The target is a NIF system FeS cluster assembly NifU C-terminal domain-containing protein from Desulfurococcaceae, or possibly one domain of it: MALNLKELVSKAVEIYNSRRAPEAVAEVIEVKEDEVVVKFSGSFCMWCGVYDWVEDFKYVLEEVGVKSDLKEYIEPEDPQTTVRYGVFKIQSLY

The starting design is a 93-residue minibinder: DEEERRYILRRMLNALMRMSIINGGVSEDDIRNFVKALIKKFGKKMVLRMVRRFYFRLKFGDDSVLMKQNPKIRKQYLKLLRKLLKAVKEYKQ

In silico complex, binder last:
Amino acid sequence: MALNLKELVSKAVEIYNSRRAPEAVAEVIEVKEDEVVVKFSGSFCMWCGVYDWVEDFKYVLEEVGVKSDLKEYIEPEDPQTTVRYGVFKIQSLY
Amino acid sequence: DEEERRYILRRMLNALMRMSIINGGVSEDDIRNFVKALIKKFGKKMVLRMVRRFYFRLKFGDDSVLMKQNPKIRKQYLKLLRKLLKAVKEYKQ
């Protein structure tokens, strides 16, 4: 599971970035057995709906065969930051 | 794709909110027509969930950089989002 997960998450990042960069750029921070931490950077932080830009990665993961839930949404303390983090709990691989 | 549909919906909602500021408001008729168009395109369930999330995130989370810097605009957006939410909840096809 973990070996295939890292490859699938990398593919999801490529897909997400092909669609949304430079407005939102995703970067994998950590891949654990049942959890993936992803950093999102960009101008998407300036307008409403910032959470949903991060949650959208859940659906891109589903496109590559990874079922997940956005377990934690992290906003850095600096109020001017244009970065958000998503912690995705991995439920299954298709 | 679900991600693409959610992206387009967010862009349409943000566009309406910005136009509301530029034009000094949005009429009740415009709100109803906008909601009708959104529901026809995305379905009531998705629209309700997204509008609800925009409202509660802005009210309690305020994770948008521009809204943190502009409390008057934030208040105006909250007022519009309440009206949109009511219109979506009450919509009958």

The site on the target includes an acidic helix (Asp52, Glu55, Asp56), a basic pair (Arg19, Arg20), and a largely nonpolar stretch from Cys45 to Tyr51. The binder meets it mainly with its first and third helices and the segment around Ser64. All structures and binding changes here are computed, and none has been checked by measurement. Mutations are always in the binder.

## Candidate 1

Tyr7 to Arg is paired with Phe60 to Tyr. Tyr7 rests against the target's Arg20 and Trp53 and hydrogen-bonds to its Glu23; Phe60 has no lasting contact. Computed binding goes down sharply, and no reliable complex emerges. Placing a positive charge beside target Arg20 may contribute, but either mutation could be responsible.

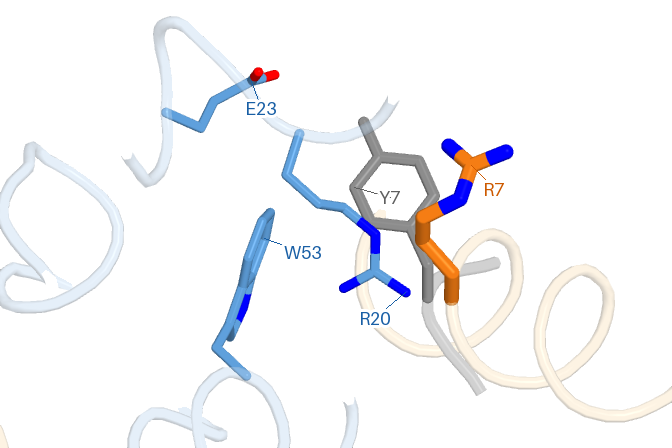
Tyr7 to Arg near target Arg20, Glu23 and Trp53, with the old side chain gray, the new one orange and target residues blue. These views use one predicted model apiece and draw its polar contacts as dashes; the text counts only contacts that most of the models share.

## Candidate 2

Glu2, which lies against target Tyr59, becomes Lys. The mutation is predicted to be beneficial, and this becomes the working design. Lysine keeps the contact, although binder Asp1 loses its salt bridge to target Arg19. Removing a negative charge near the acidic helix probably helps.

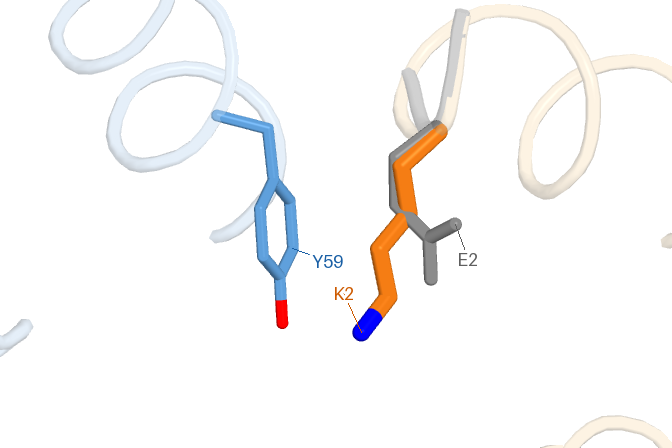
Glu2 to Lys beside target Tyr59.

## Candidate 3

Ile8 to Glu alters a first-helix residue with no persistent target contact. The predicted effect is strongly negative, and the binder cannot be placed with confidence. Contacts do not explain this; the charge may disturb the binder's own fold.

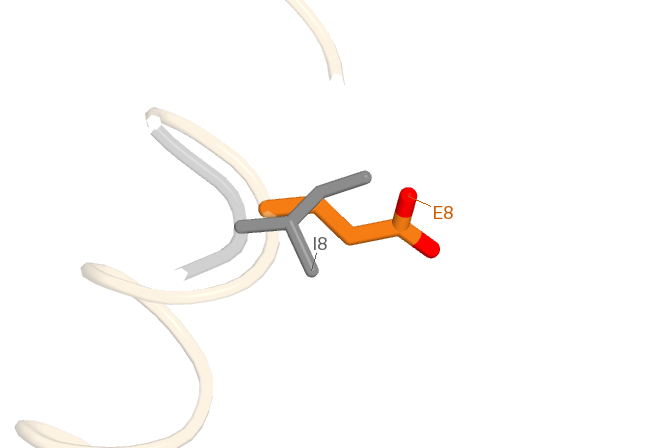
Ile8 to Glu, with no target residue near enough to draw.

## Candidate 4

Glu3 to Ala accompanies Val65 to Leu. Glu3 forms salt bridges with target Arg19 and Arg20, while Val65 touches target Cys45, Met46 and Gln80. The pair is predicted to be neutral and is not kept. Ala3 hydrogen-bonds to target Arg20 through its backbone, binder Glu4 picks up target Arg19, and Leu65 additionally reaches target Thr82. These gains may offset the lost bridges.

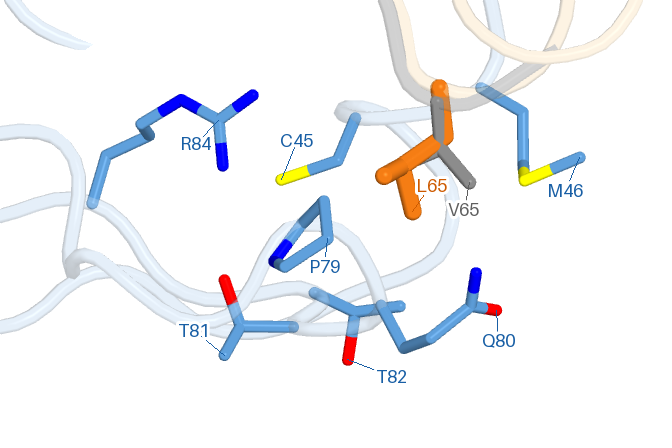
Val65 to Leu near target Cys45, Met46, Gln80 and Thr82.

## Candidate 5

The mutations are Asp1 to Ser and Ile21 to Val. Asp1 grazes target Glu63, and Ile21 makes no regular contact. This candidate is predicted to bind better and becomes the working design. Ser1 brushes target Arg19 and Glu63, and binder Asp63 gains a hydrogen bond to target Tyr73. Shedding another acid may help, though the two mutations cannot be separated.

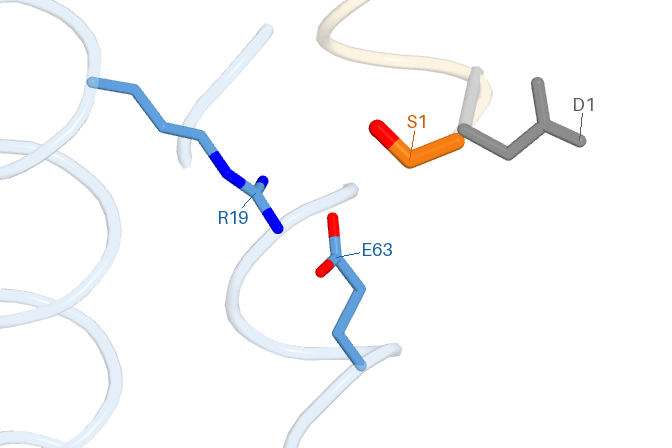
Asp1 to Ser near target Arg19 and Glu63.

## Candidate 6

Glu4 to Ile comes with Ser64 to Thr. Glu4 pairs with target Arg19; Ser64 hydrogen-bonds to the target's Met46 backbone and touches its Trp47. The candidate is much less likely to bind, by the model. The salt bridge disappears, and although Thr64 keeps its bond, binder Asp63 and Leu66 lose hydrogen bonds to the target. Threonine's branch may distort this loop, but the missing bridge could also matter.

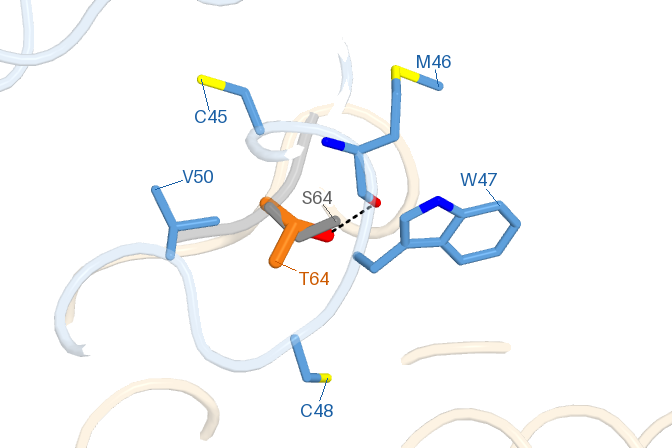
Ser64 to Thr beside target Met46 and Trp47.

## Candidate 7

Arg53 becomes Glu. This third-helix arginine lies along the target's Tyr51 and Asp52 and forms salt bridges with its Asp52 and Glu55. Computed binding goes down. Glu53 retains only the tyrosine contact, and an acid is presumably a poor partner for this acidic patch.

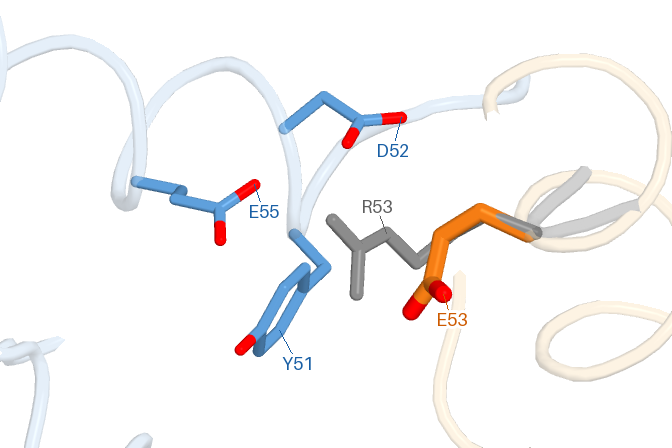
Arg53 to Glu facing target Tyr51, Asp52 and Glu55.

## Candidate 8

The same Arg53, with its packing and salt bridges, now becomes Lys. The mutation is predicted to be deleterious. Lysine preserves the bridges but no longer packs against target Tyr51 or Asp52. Charge alone appears insufficient: arginine's longer reach and flat guanidinium group probably supply both interactions at once.

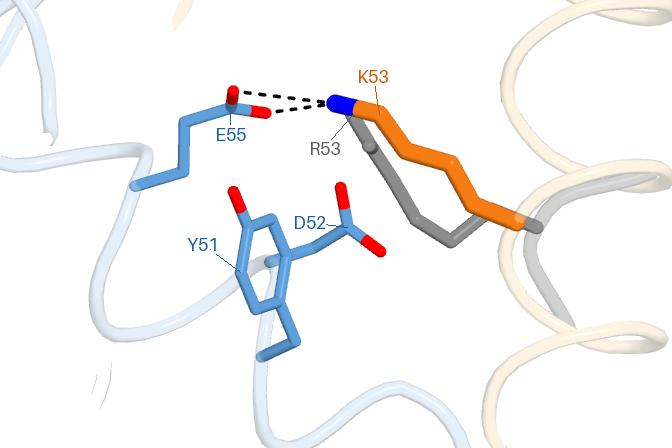
Arg53 to Lys facing target Tyr51, Asp52 and Glu55.

## Candidate 9

Glu3 to Gly joins Arg6 to Ala. Glu3 engages the target's basic pair, while Arg6 bridges to its Asp52, Glu55 and Asp56 and leans on its Tyr59. The predicted effect is large and negative. Gly3 only skims the surface, and Ala6 has no steady contact. Losing Arg6's network is a plausible cause, though glycine may also loosen the helix.

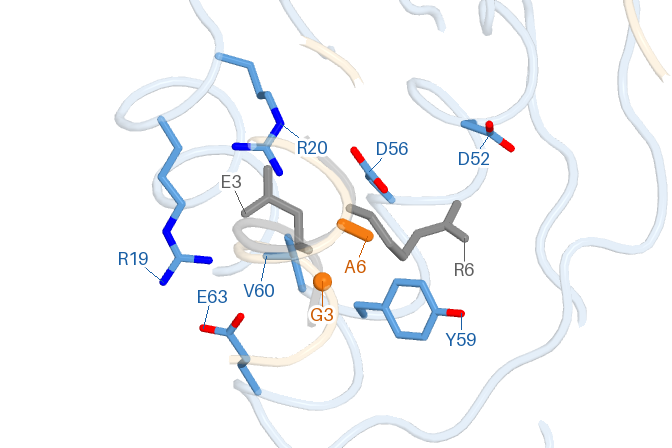
Glu3 to Gly and Arg6 to Ala opposite target Arg19, Arg20, Asp52, Asp56 and Tyr59.

## Candidate 10

Leu58, which touches target Cys48, becomes Ile. This candidate is predicted to bind far worse. The contact survives, but binder Arg53 slips off target Tyr51, and binder Arg57 and Asp63 lose their contacts with target Tyr73. Isoleucine branches closer to the backbone, which may shift the end of the third helix.

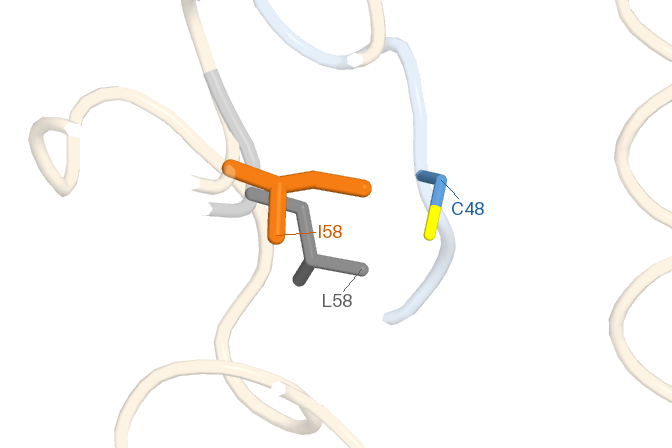
Leu58 to Ile beside target Cys48.

## Candidate 11

Glu3 to Ala is combined with Tyr7 to Arg. Glu3 bridges to the target's Arg19 and Arg20, and Tyr7 rests on its Arg20 and Trp53. Computed binding goes down. Ala3 keeps only a backbone hydrogen bond, while Arg7 maintains the packing but brings positive charge close to target Arg20. Since Ala3 is tolerated in candidate 4, suspicion falls on Arg7, without proof.

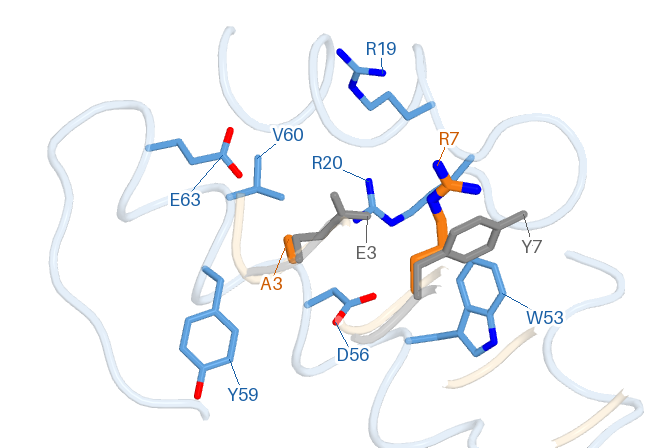
Glu3 to Ala and Tyr7 to Arg near target Arg19, Arg20 and Trp53.

## Candidate 12

Tyr7 to Ala is tried with Lys68 to Ile. Tyr7 covers target Arg20 and Trp53; Lys68 pairs with target Glu75 and touches target Pro79. The pair is predicted to be strongly deleterious, leaving no dependable binding arrangement. Removing the ring, the charge or both could account for this.

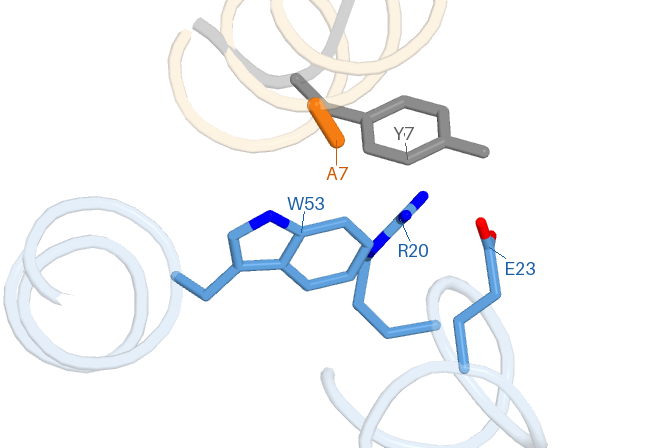
Tyr7 to Ala near target Arg20, Glu23 and Trp53.

## Candidate 13

Arg10 becomes Met. The arginine lies across the target's Gly49, Asp52 and Trp53 and forms a salt bridge with its Asp56. The candidate is less likely to bind, by the model. Met10 keeps only the tryptophan contact, and binder Arg6 loses a hydrogen bond to the backbone of target Asp52. A long nonpolar chain apparently cannot replace the charged tip.

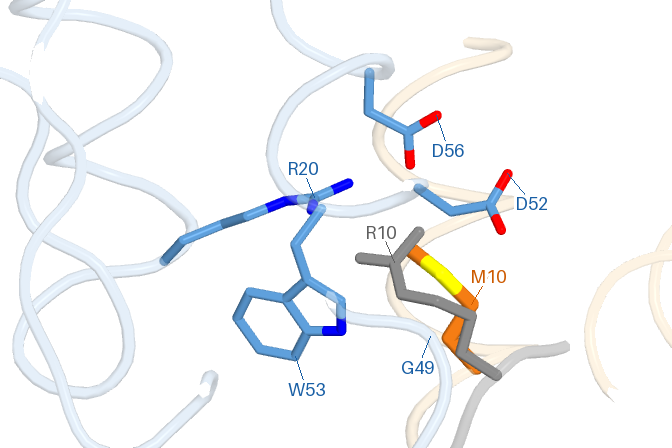
Arg10 to Met near target Gly49, Asp52, Trp53 and Asp56.

## Candidate 14

Lys2 to Pro accompanies Arg53 to Leu. Lys2 touches target Tyr59, and Arg53 spans target Tyr51, Asp52 and Glu55. Computed binding goes down steeply. Pro2 keeps its contact, whereas Leu53 holds only target Tyr51. The lost salt bridges fit the earlier results at position 53, although proline may add to the cost.

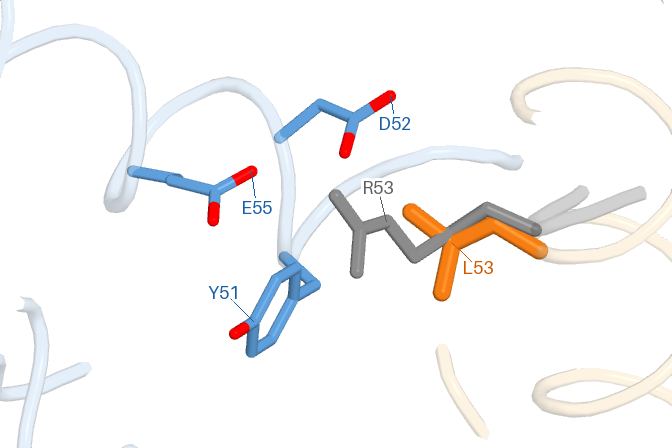
Arg53 to Leu facing target Tyr51, Asp52 and Glu55.

## Candidate 15

The mutations are Glu4 to Phe and Leu66 to Ile. Glu4 bridges to target Arg19, while Leu66 sits against target Met46 and Trp47, bonding backbone to backbone with the methionine. The predicted effect is strongly negative. Phe4 finds no stable partner. Ile66 keeps its contacts, but binder Asp63 loses its hold on target Val50, Tyr51 and Tyr73. As in candidate 6, a lost Glu4 bridge coincides with a disturbed loop, so the cause remains ambiguous.

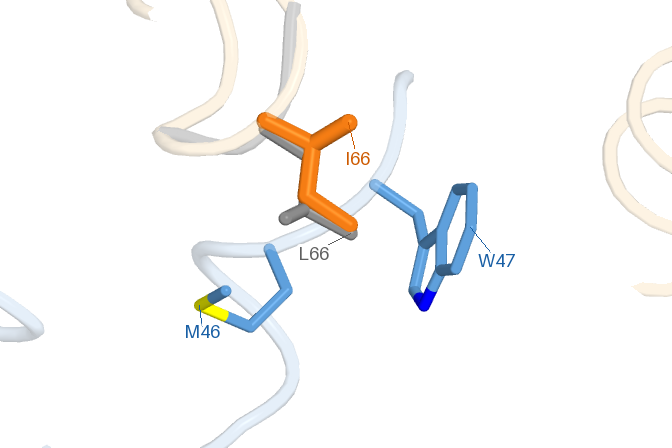
Leu66 to Ile beside target Met46 and Trp47.

## Candidate 16

Lys2 to Ile is paired with Met17 to Leu. Lys2 touches target Tyr59, and Met17 touches target Cys48. The pair is predicted to be beneficial and becomes the working design. Both contacts persist, while binder Asp63 loses hydrogen bonds to target Tyr73 and Arg84. The contacts offer no clear explanation; either new side chain may simply fit its partner more snugly.

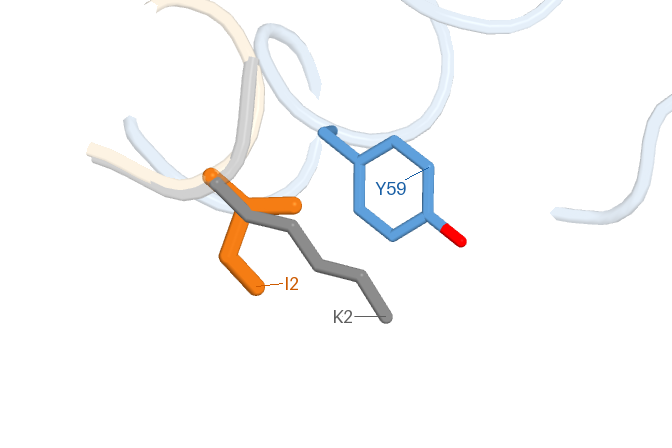
Lys2 to Ile beside target Tyr59.

## Candidate 17

Ser1 and Tyr7 both become Lys. Ser1 brushes target Arg19 and Glu63, and Tyr7 lies on target Arg20 and Trp53. This candidate is predicted to bind much worse. Lys1 settles against target Glu63, while Lys7 loses the tryptophan contact and puts like charge beside target Arg20. That again suggests a need for the ring, though Lys1 may share the blame.

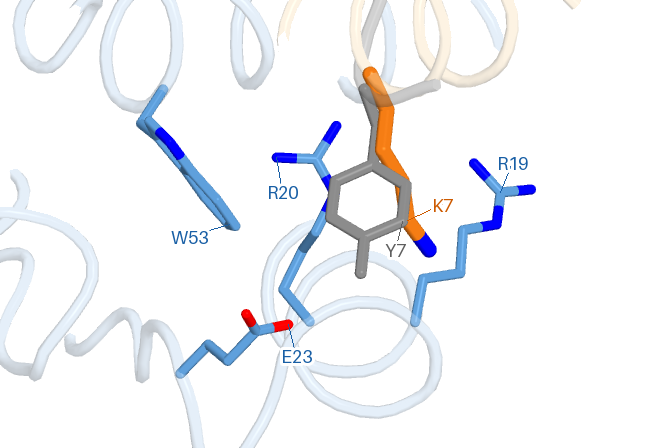
Tyr7 to Lys near target Arg20 and Trp53.

## The resulting design

Candidate 16 is the best overall and is predicted to bind far better than the start, with a confidently modelled interface. It carries Asp1 to Ser, Glu2 to Ile, Met17 to Leu and Ile21 to Val.

Its sequence is: SIEERRYILRRMLNALLRMSVINGGVSEDDIRNFVKALIKKFGKKMVLRMVRRFYFRLKFGDDSVLMKQNPKIRKQYLKLLRKLLKAVKEYKQ

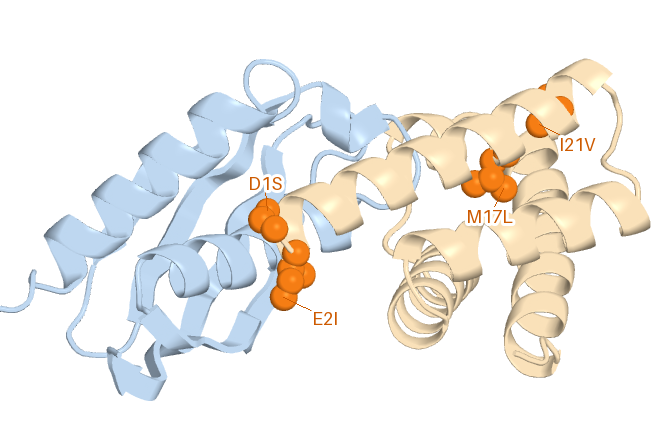
The final complex, with the target pale blue, the binder pale orange and the side chains that differ from the start as orange spheres.

The predictions favor arginines at binder positions 6, 10 and 53, facing the target's acidic helix. Single mutations support 10 and 53, and at 53 even lysine falls short. They also favor keeping Tyr7 against target Arg20 and Trp53, and Glu4 near target Arg19, although both are tested only in paired mutations.

Binder position 2 does better in the models with lysine or isoleucine against target Tyr59 than with an acid, and leucine at 17 suits target Cys48. Binder residues 64 to 66 hydrogen-bond to the target's backbone at Cys45 and Met46, with nonpolar side chains at 65 and 66 covering the adjacent surface. The predictions argue against an acid at 8, isoleucine at 58 and, less certainly, positive charge at 7 or side chains branched near the backbone at 64 and 66.